Side-chain swaps in a nanobody designed against a DUF1428 protein

The target was a DUF1428 domain-containing protein from Rhodobacterales, possibly a single domain of it. The site comprised helical residues, neighbouring strands and a loop, and offered both hydrophobic and charged side chains.

Target sequence: MDFIDCMLAPVDATRLDAYKDFAAKVDAAFIKHGALEVVDCLAEDVPDGEVTSLPKAVALKEGEVVGFAWIRWPSREVRDAAYEKVFSEDPSLNEFPFDGKRMIFGGFTPIVDLMAN

Starting nanobody: DVQLVESGGGLVQPGGSLRLSCAASGRTISAFTMGWFRQAPGKEREFVVAIQWPGSTYDAVSLEGRFTISRDNAKNTVYLQINSLRPEDTAVYYCASPAKFTFGILTSPEDYAYWGQGTLVTVSS

Here is the predicted structure of the unmutated complex.
């Protein structure tokens, strides 16, 4: 059963190139260690919300944008093993170009999983 | 094999501070939850504070924020900073890590598989 990780982070708008470089490296490492797909994005059309929103969820500050990523794994076991390998093989990936304390994340089991031809 | 070794315990006066260390081997600590527990004489192990990937921390609310966890990924070592020490903080302090990677909040001893031998902190009364 495929397993999905989802992540949101507050990204300093003056440091987008550093974020993109970091994302390219860590996402390639996840693919190397068994991820089937990784998509990493920056906010373009994200509403501020009233009760809640993606900006509120990461306690977004003035001058920041929401970063969003998801990872498809072939199994929970492959996913669990990959995190140790990724961050032990390249220690520089442990230094995030964003505030890790405001990052939010979760793992999900797909209940509907459709793909266009 | 995962091994955890605590150090830094000792006798301290009330109101003082102490920093405990937990050196890990066989596991990259930045990739897993690392937690601190304590056990006072005659009591069960109780949760103190933990740090997750990607650096988020959470603590026992009853401890009023006096316990701060940090880590040094280059040394594969986790630290517990204890401030404003009280006689009630006298306990053996244990470092722990779960069996598998998880995003979950792990506040029970049953959530953890690997344990150090503990380091004794005594706060004079």
């Amino acid at each position: 059963m495929d397993f999905i990780d989802c992540m949101l982070a507050p990204v300093d708008a003056t440091r987008l190139d550093a974020y993109k470089d970091f994302a390219a490296k860590v996402d390639a490492a996840f693919i190397k260690h068994g991820a089937l797909e990784v998509v990493d994005c920056l906010a373009e059309d994200v509403p501020d919300g009233e009760v809640t929103s993606l900006p509120k969820a990461v306690a977004l500050k003035e001058g920041e944008v929401v970063g969003f990523a998801w990872i498809r794994w072939p199994s929970r076991e492959v996913r669990d093993a990959a995190y140790e390998k990724v961050f032990s093989e390249d220690p520089s990936l442990n230094e995030f170009p964003f505030d890790g304390k405001r990052m939010i994340f979760g793992g999900f089991t797909p209940i509907v999983d459709l793909m266009a031809n | 094999d995962v091994q955890l070794v605590e150090s830094g315990g000792g006798l301290v006066q009330p109101g003082g501070s102490l920093r405990l260390s937990c050196a890990a081997s066989g596991r990259t600590i930045s990739a897993f939850t690392m937690g601190w527990f304590r056990q006072a004489p005659g009591k069960e192990r109780e949760f103190v504070v933990a740090i997750q990937w990607p650096g988020s921390t959470y603590d026992a609310v009853s401890l009023e924020g006096r316990f701060t966890i940090s880590r040094d990924n280059a040394k594969n070592t986790v630290y517990l900073q204890i401030n404003s020490l009280r006689p009630e903080d006298t306990a053996v302090y244990y470092c722990a890590s779960p069996a598998k990677f998880t995003f979950g909040i792990l506040t029970s001893p049953e959530d953890y598989a690997y344990w150090g031998q503990g380091t004794l902190v005594t706060v004079s009364s």

Numbering is sequential along each chain, without an antibody scheme. All structures and outcomes were computed rather than measured. Each mutant carried swaps in the binder and was compared with the parent sequence, the best design up to that point.

Ala31Pro/Trp53Phe pushed predicted binding upward. In CDR1, Ala31 had only grazed target Tyr83 and Glu84, whereas proline rested against Tyr83 and Phe87. In CDR2, phenylalanine kept tryptophan's contacts with target Phe87 and Phe96 but gave up Met7, Tyr83 and Met103. Proline's ring may have suited the aromatic surface, although neither swap was isolated. This mutant became the parent sequence.

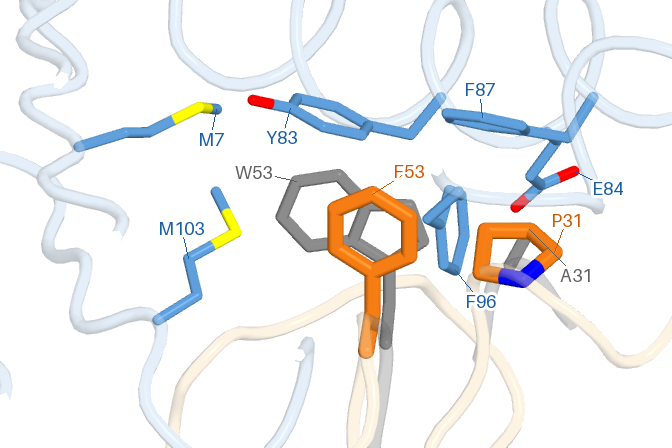
Ala31Pro/Trp53Phe near target Tyr83, Phe87 and Phe96, with old side chains gray, new ones orange and target residues blue. Throughout, dashed lines are the polar contacts of just the one model drawn; the discussion ignores those that don't recur across predictions.

In comparison to the parent, the binder carrying Thr28Asp/Phe101Gly showed a large loss of predicted affinity and could not be placed reliably. Thr28 in CDR1 had touched target Ser88, and Phe101 in CDR3 had covered target Arg79, Asp80 and Tyr83. Removing that ring or adding a charge could each have been responsible.

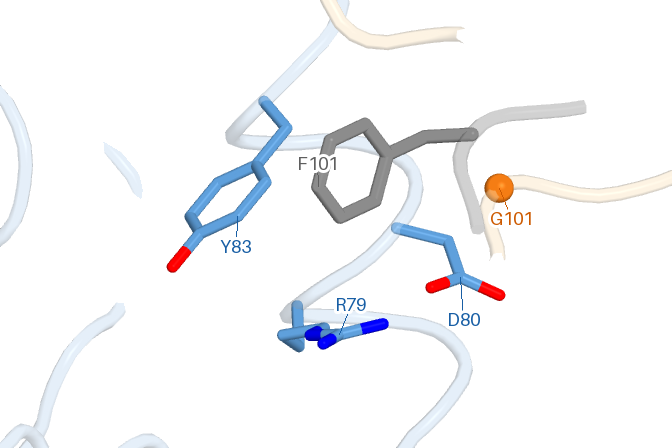
Phe101Gly beside target Arg79, Asp80 and Tyr83.

Following Thr28Ile, the binder was predicted to bind more weakly. Isoleucine still met target Ser88, but framework Asn73 lost contact with target Asn94. A bulkier side chain lacking threonine's hydroxyl may have suited this polar spot less well.

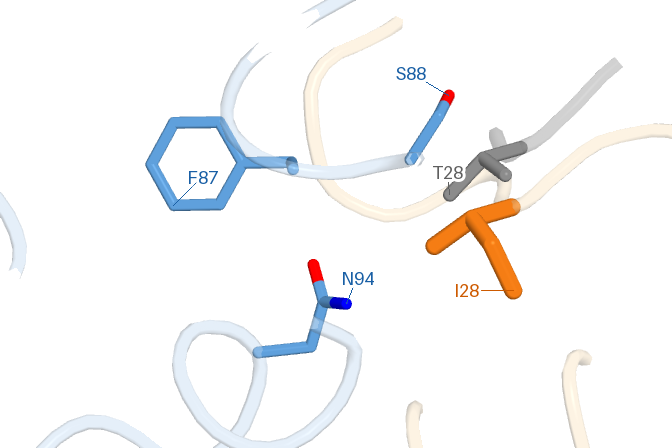
Thr28Ile near target Phe87, Ser88 and Asn94.

With Thr28Asn/Ser56Met, binding would probably be compromised. Asparagine exchanged the contact with target Ser88 for a hydrogen bond to the Phe87 backbone, while CDR2 position 56 stayed peripheral. Binder Phe53 gained target Tyr83, but binder Gln52 lost target Phe105. The new hydrogen bond was apparently insufficient compensation.

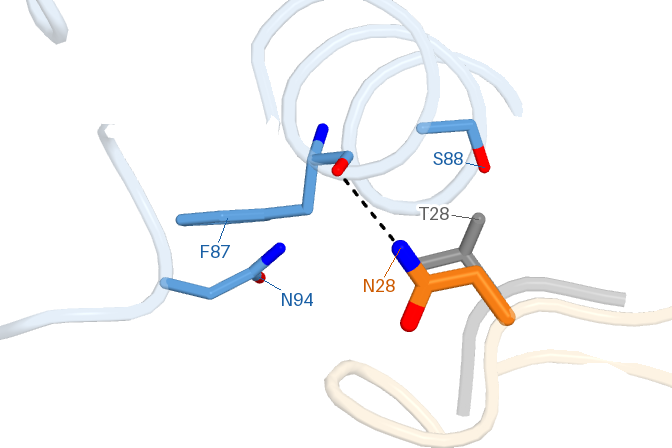
Thr28Asn near target Phe87, Ser88 and Asn94.

For Pro31Gly/Ser56Arg, computed affinity fell sharply, and no dependable complex emerged. Glycine removed the ring that had met target Tyr83 and Phe87, and arginine put a positive charge where serine had skimmed target Gly100, Lys101 and Phe105. Lost packing, a looser loop and charge repulsion were all plausible causes.

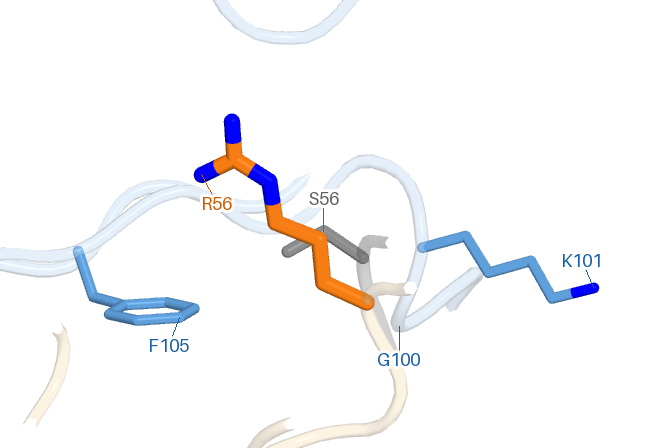
Ser56Arg beside target Gly100, Lys101 and Phe105.

Given Ser30Leu/Phe101Ile, the model expected improved binding. In CDR1, serine's hydrogen bond to target Asn94 gave way to leucine packing against Phe87, Asn94 and Phe96. Ile101 met target Tyr83 and Glu84 instead of Arg79, Asp80 and Tyr83. Binder Phe53 shifted from target Phe96 toward Tyr83 and Phe105, while binder Gln52 and Pro54 lost contacts. Broader hydrophobic coverage may explain the gain, and both swaps were carried forward.

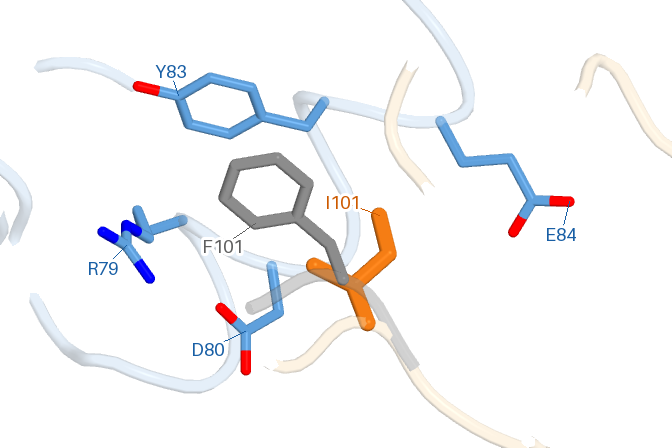
Phe101Ile near target Arg79, Asp80, Tyr83 and Glu84.

Arg27Lys/Phe53Met drove predicted binding steeply downward. Lysine in CDR1, like arginine, only brushed target Glu84, and methionine retained phenylalanine's contacts with target Tyr83, Phe87 and Phe105. The contacts did not explain the loss, though a flexible chain may fit among aromatic rings less well than another ring.

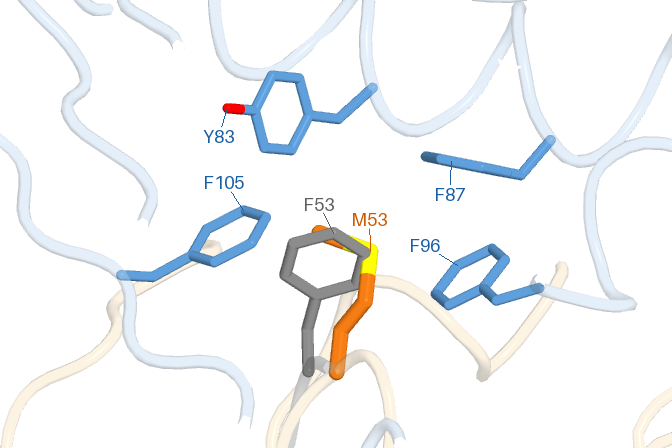
Phe53Met among target Tyr83, Phe87, Phe96 and Phe105.

Relative to the parent, the Phe32Tyr binder showed essentially no change in predicted affinity. This CDR1 ring still lay against target Glu84 and added a hydrogen bond to it, perhaps merely replacing one made with water. The parent was retained.

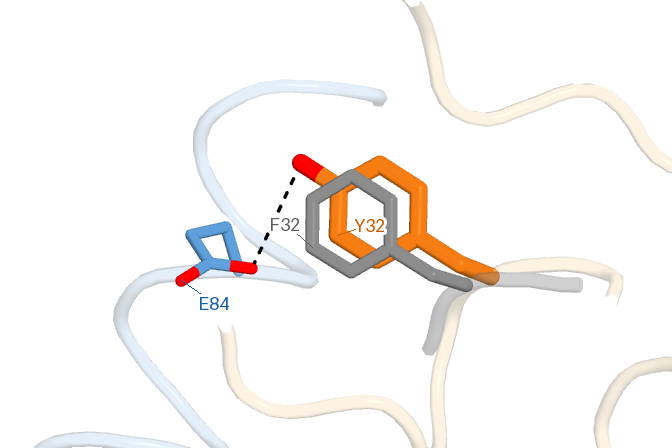
Phe32Tyr beside target Glu84.

After Pro31Glu/Gly55Arg, the binder was expected to bind far more weakly, and its position was uncertain. Glutamate put a charge where proline had met target Tyr83 and Phe87, close to acidic Glu84. Arginine replaced a CDR2 glycine bordering target Gly100 and Lys101. Either swap could have brought like charges together.

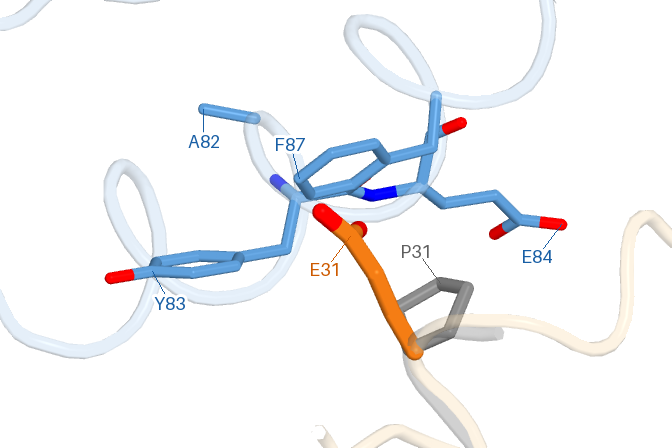
Pro31Glu, laid onto the parent's pose, near target Tyr83, Glu84 and Phe87.

If Phe53Val/Phe103Ile were made, binding would probably be severely compromised. No credible binding mode was found. Binder Phe53 had contacted target Tyr83, Phe87 and Phe105, and Phe103 in CDR3 had contacted target Arg79 and Phe105. The smaller, branched replacements presumably could not cover the same surface.

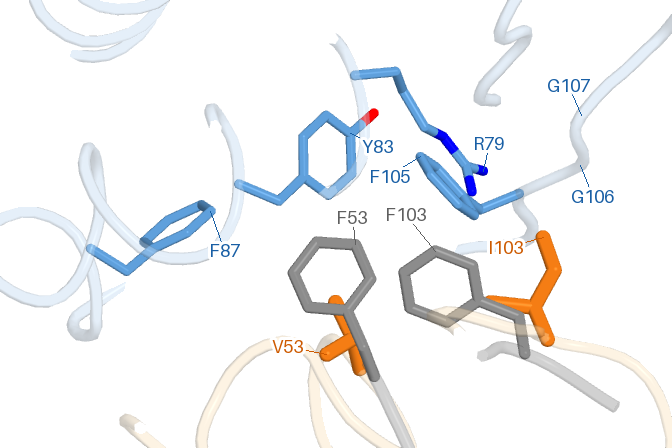
Phe53Val/Phe103Ile near target Arg79, Tyr83, Phe87 and Phe105.

The Leu30Tyr/Phe32Leu mutant had greatly decreased predicted affinity. Tyrosine kept leucine's partners, but Leu32 lost target Glu84, which binder Arg27 and Thr28 engaged instead. Binder Thr28 and Pro31 both lost target Phe87, and binder Asn73 lost its hydrogen bond to the target Asn94 backbone, suggesting that CDR1 had been displaced.

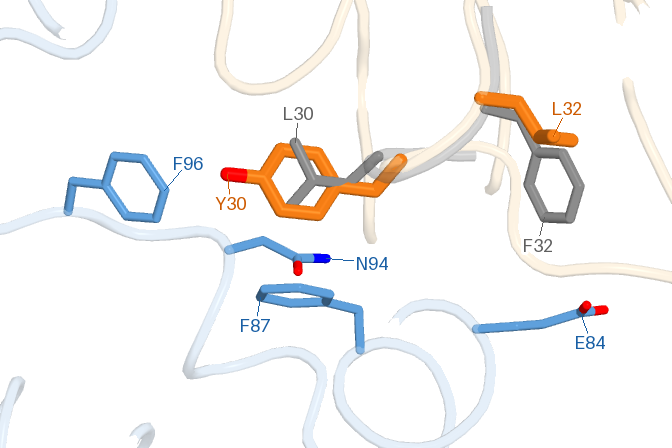
Leu30Tyr/Phe32Leu near target Glu84, Phe87, Asn94 and Phe96.

For Thr28Tyr/Pro54Ile, the model expected much diminished binding. Tyrosine added hydrogen bonds with target Glu84 and Asn94, and isoleucine in CDR2 extended proline's contacts with target Phe96 and Met103 to Gly100 and Phe105. However, binder Leu30 lost target Phe96, binder Pro31 lost target Phe87, and the Asn73 hydrogen bond disappeared. The added bulk may have unseated established contacts.

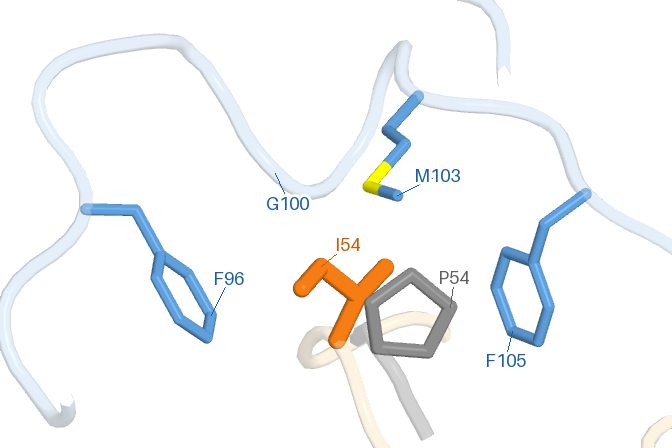
Pro54Ile near target Phe96, Gly100, Met103 and Phe105.

Leu30Tyr alone pushed predicted binding far downward. Tyrosine kept target Phe87 and Asn94 but not Phe96. Binder Thr28 and Pro31 again lost target Phe87, and Asn73 its hydrogen bond. These losses therefore did not require Phe32Leu, and tyrosine was probably too large for this position.

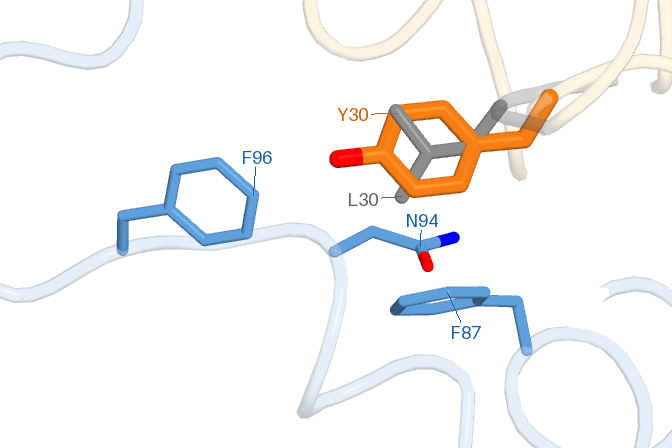
Leu30Tyr near target Phe87, Asn94 and Phe96.

Compared with the parent, the binder carrying Ile101Asn lost predicted affinity. Isoleucine had lain against target Tyr83 and Glu84, whereas asparagine touched only Asp80. Despite the acidic surroundings, this position appeared to need a nonpolar side chain reaching the tyrosine ring.

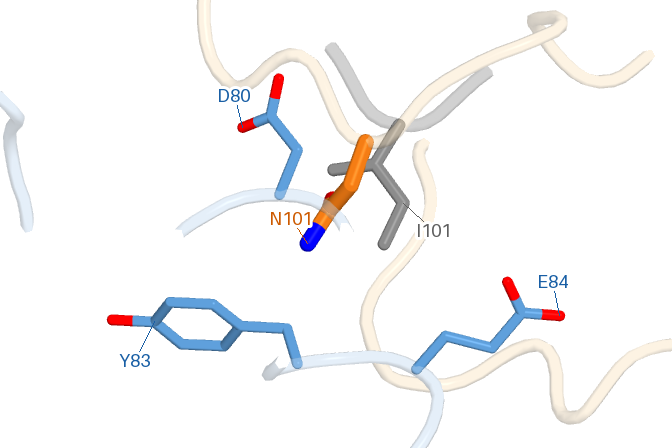
Ile101Asn near target Asp80, Tyr83 and Glu84.

Following Phe53Ile, modelled binding was much weaker, with no well-defined complex. Hydrophobicity alone was evidently insufficient between target Tyr83, Phe87 and Phe105. Consistent with the methionine and valine mutants, this suggested a need for a flat aromatic ring.

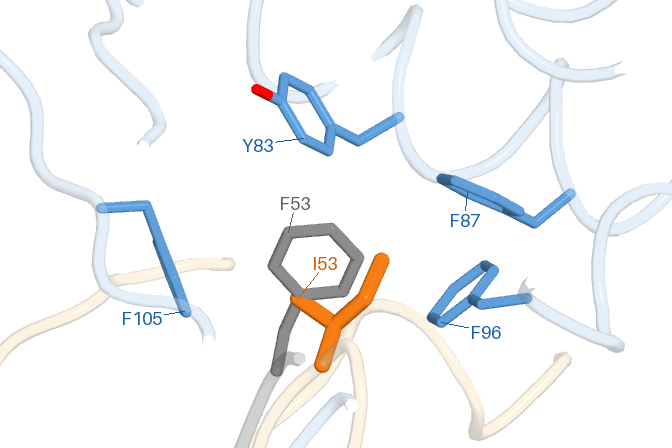
Phe53Ile among target Tyr83, Phe87, Phe96 and Phe105.

With Gly55Tyr/Thr102Lys, binding would probably be about unchanged. Tyrosine lay against target Phe96, Gly100 and Lys101, where glycine had made only glancing contact. In CDR3, threonine had grazed target Arg76, and lysine found no stable partner. The swaps may have been neutral or offset each other, and neither was kept.

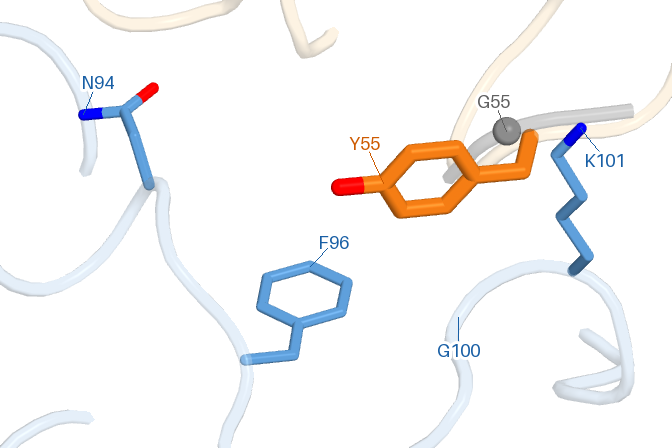
Gly55Tyr near target Phe96, Gly100 and Lys101.

For Pro54Asn, predicted affinity increased. Proline had rested against target Phe96 and Met103. Asparagine hydrogen-bonded to the backbone of target Gly100 and Met103, and touched Met103 and Phe105. Its own backbone, now with the NH that proline lacks, bonded to that of target Lys101. Binder Phe53 gained target Phe96 and Met103, and binder Arg27 formed a salt bridge with target Glu84. Satisfying exposed backbone groups likely accounted for the gain, and this mutant became the parent.

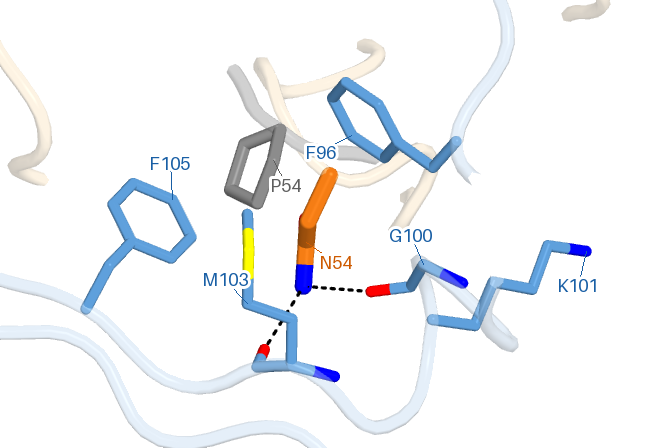
Pro54Asn near target Gly100, Lys101, Met103 and Phe105.

Given Leu30Ser/Phe53Trp, which restored the starting residues, the model expected diminished binding. Serine regained its hydrogen bond to target Asn94 but gave up Phe87 and Phe96. Tryptophan additionally reached target Met7, yet binder Asn54 lost its bond to target Lys101 and its packing against Met103, and the Asn73 hydrogen bond vanished. Lost leucine packing or crowding by tryptophan could have contributed.

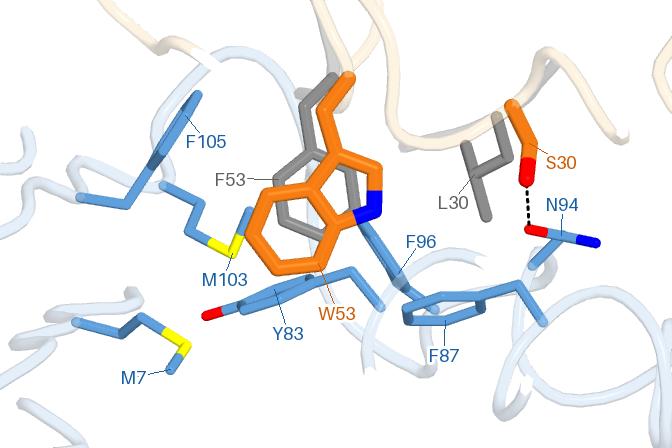
Leu30Ser/Phe53Trp near target Met7, Phe87, Asn94 and Phe96.

The best design overall carried Ser30Leu/Ala31Pro/Trp53Phe/Pro54Asn/Phe101Ile. It was predicted to bind far better than the start, with moderate confidence in the interface.

Final nanobody: DVQLVESGGGLVQPGGSLRLSCAASGRTILPFTMGWFRQAPGKEREFVVAIQFNGSTYDAVSLEGRFTISRDNAKNTVYLQINSLRPEDTAVYYCASPAKITFGILTSPEDYAYWGQGTLVTVSS

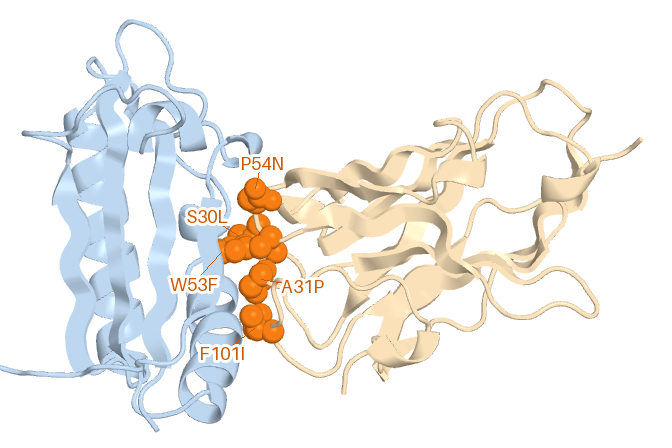
The final complex, with the target pale blue, the binder pale orange and side chains differing from the start as orange spheres.

The predictions favored close coverage of target Tyr83, Phe87, Phe96, Met103 and Phe105. On the binder, this meant an aromatic ring at 53, a medium aliphatic side chain at 30, proline at 31 and a hydrophobic residue at 101, with Phe103 retained against target Arg79 and Phe105. Polar contacts completed the interface: binder Asn54 paired with the target backbone at Gly100, Lys101 and Met103, Asn73 with that of target Asn94, and Arg27 with the target Glu84 side chain. Threonine remained preferred at binder position 28, while 32 accepted phenylalanine or tyrosine.

The predictions disfavored nonaromatic residues at binder position 53, tyrosine at 30, isoleucine at 28 and asparagine at 101. Glycine at 31 or 101, acids at 28 or 31 and arginine at 55 or 56 also warranted caution, although these were tried only in pairs. Extra contacts were not favored when they came at the expense of CDR1 packing around target Phe87.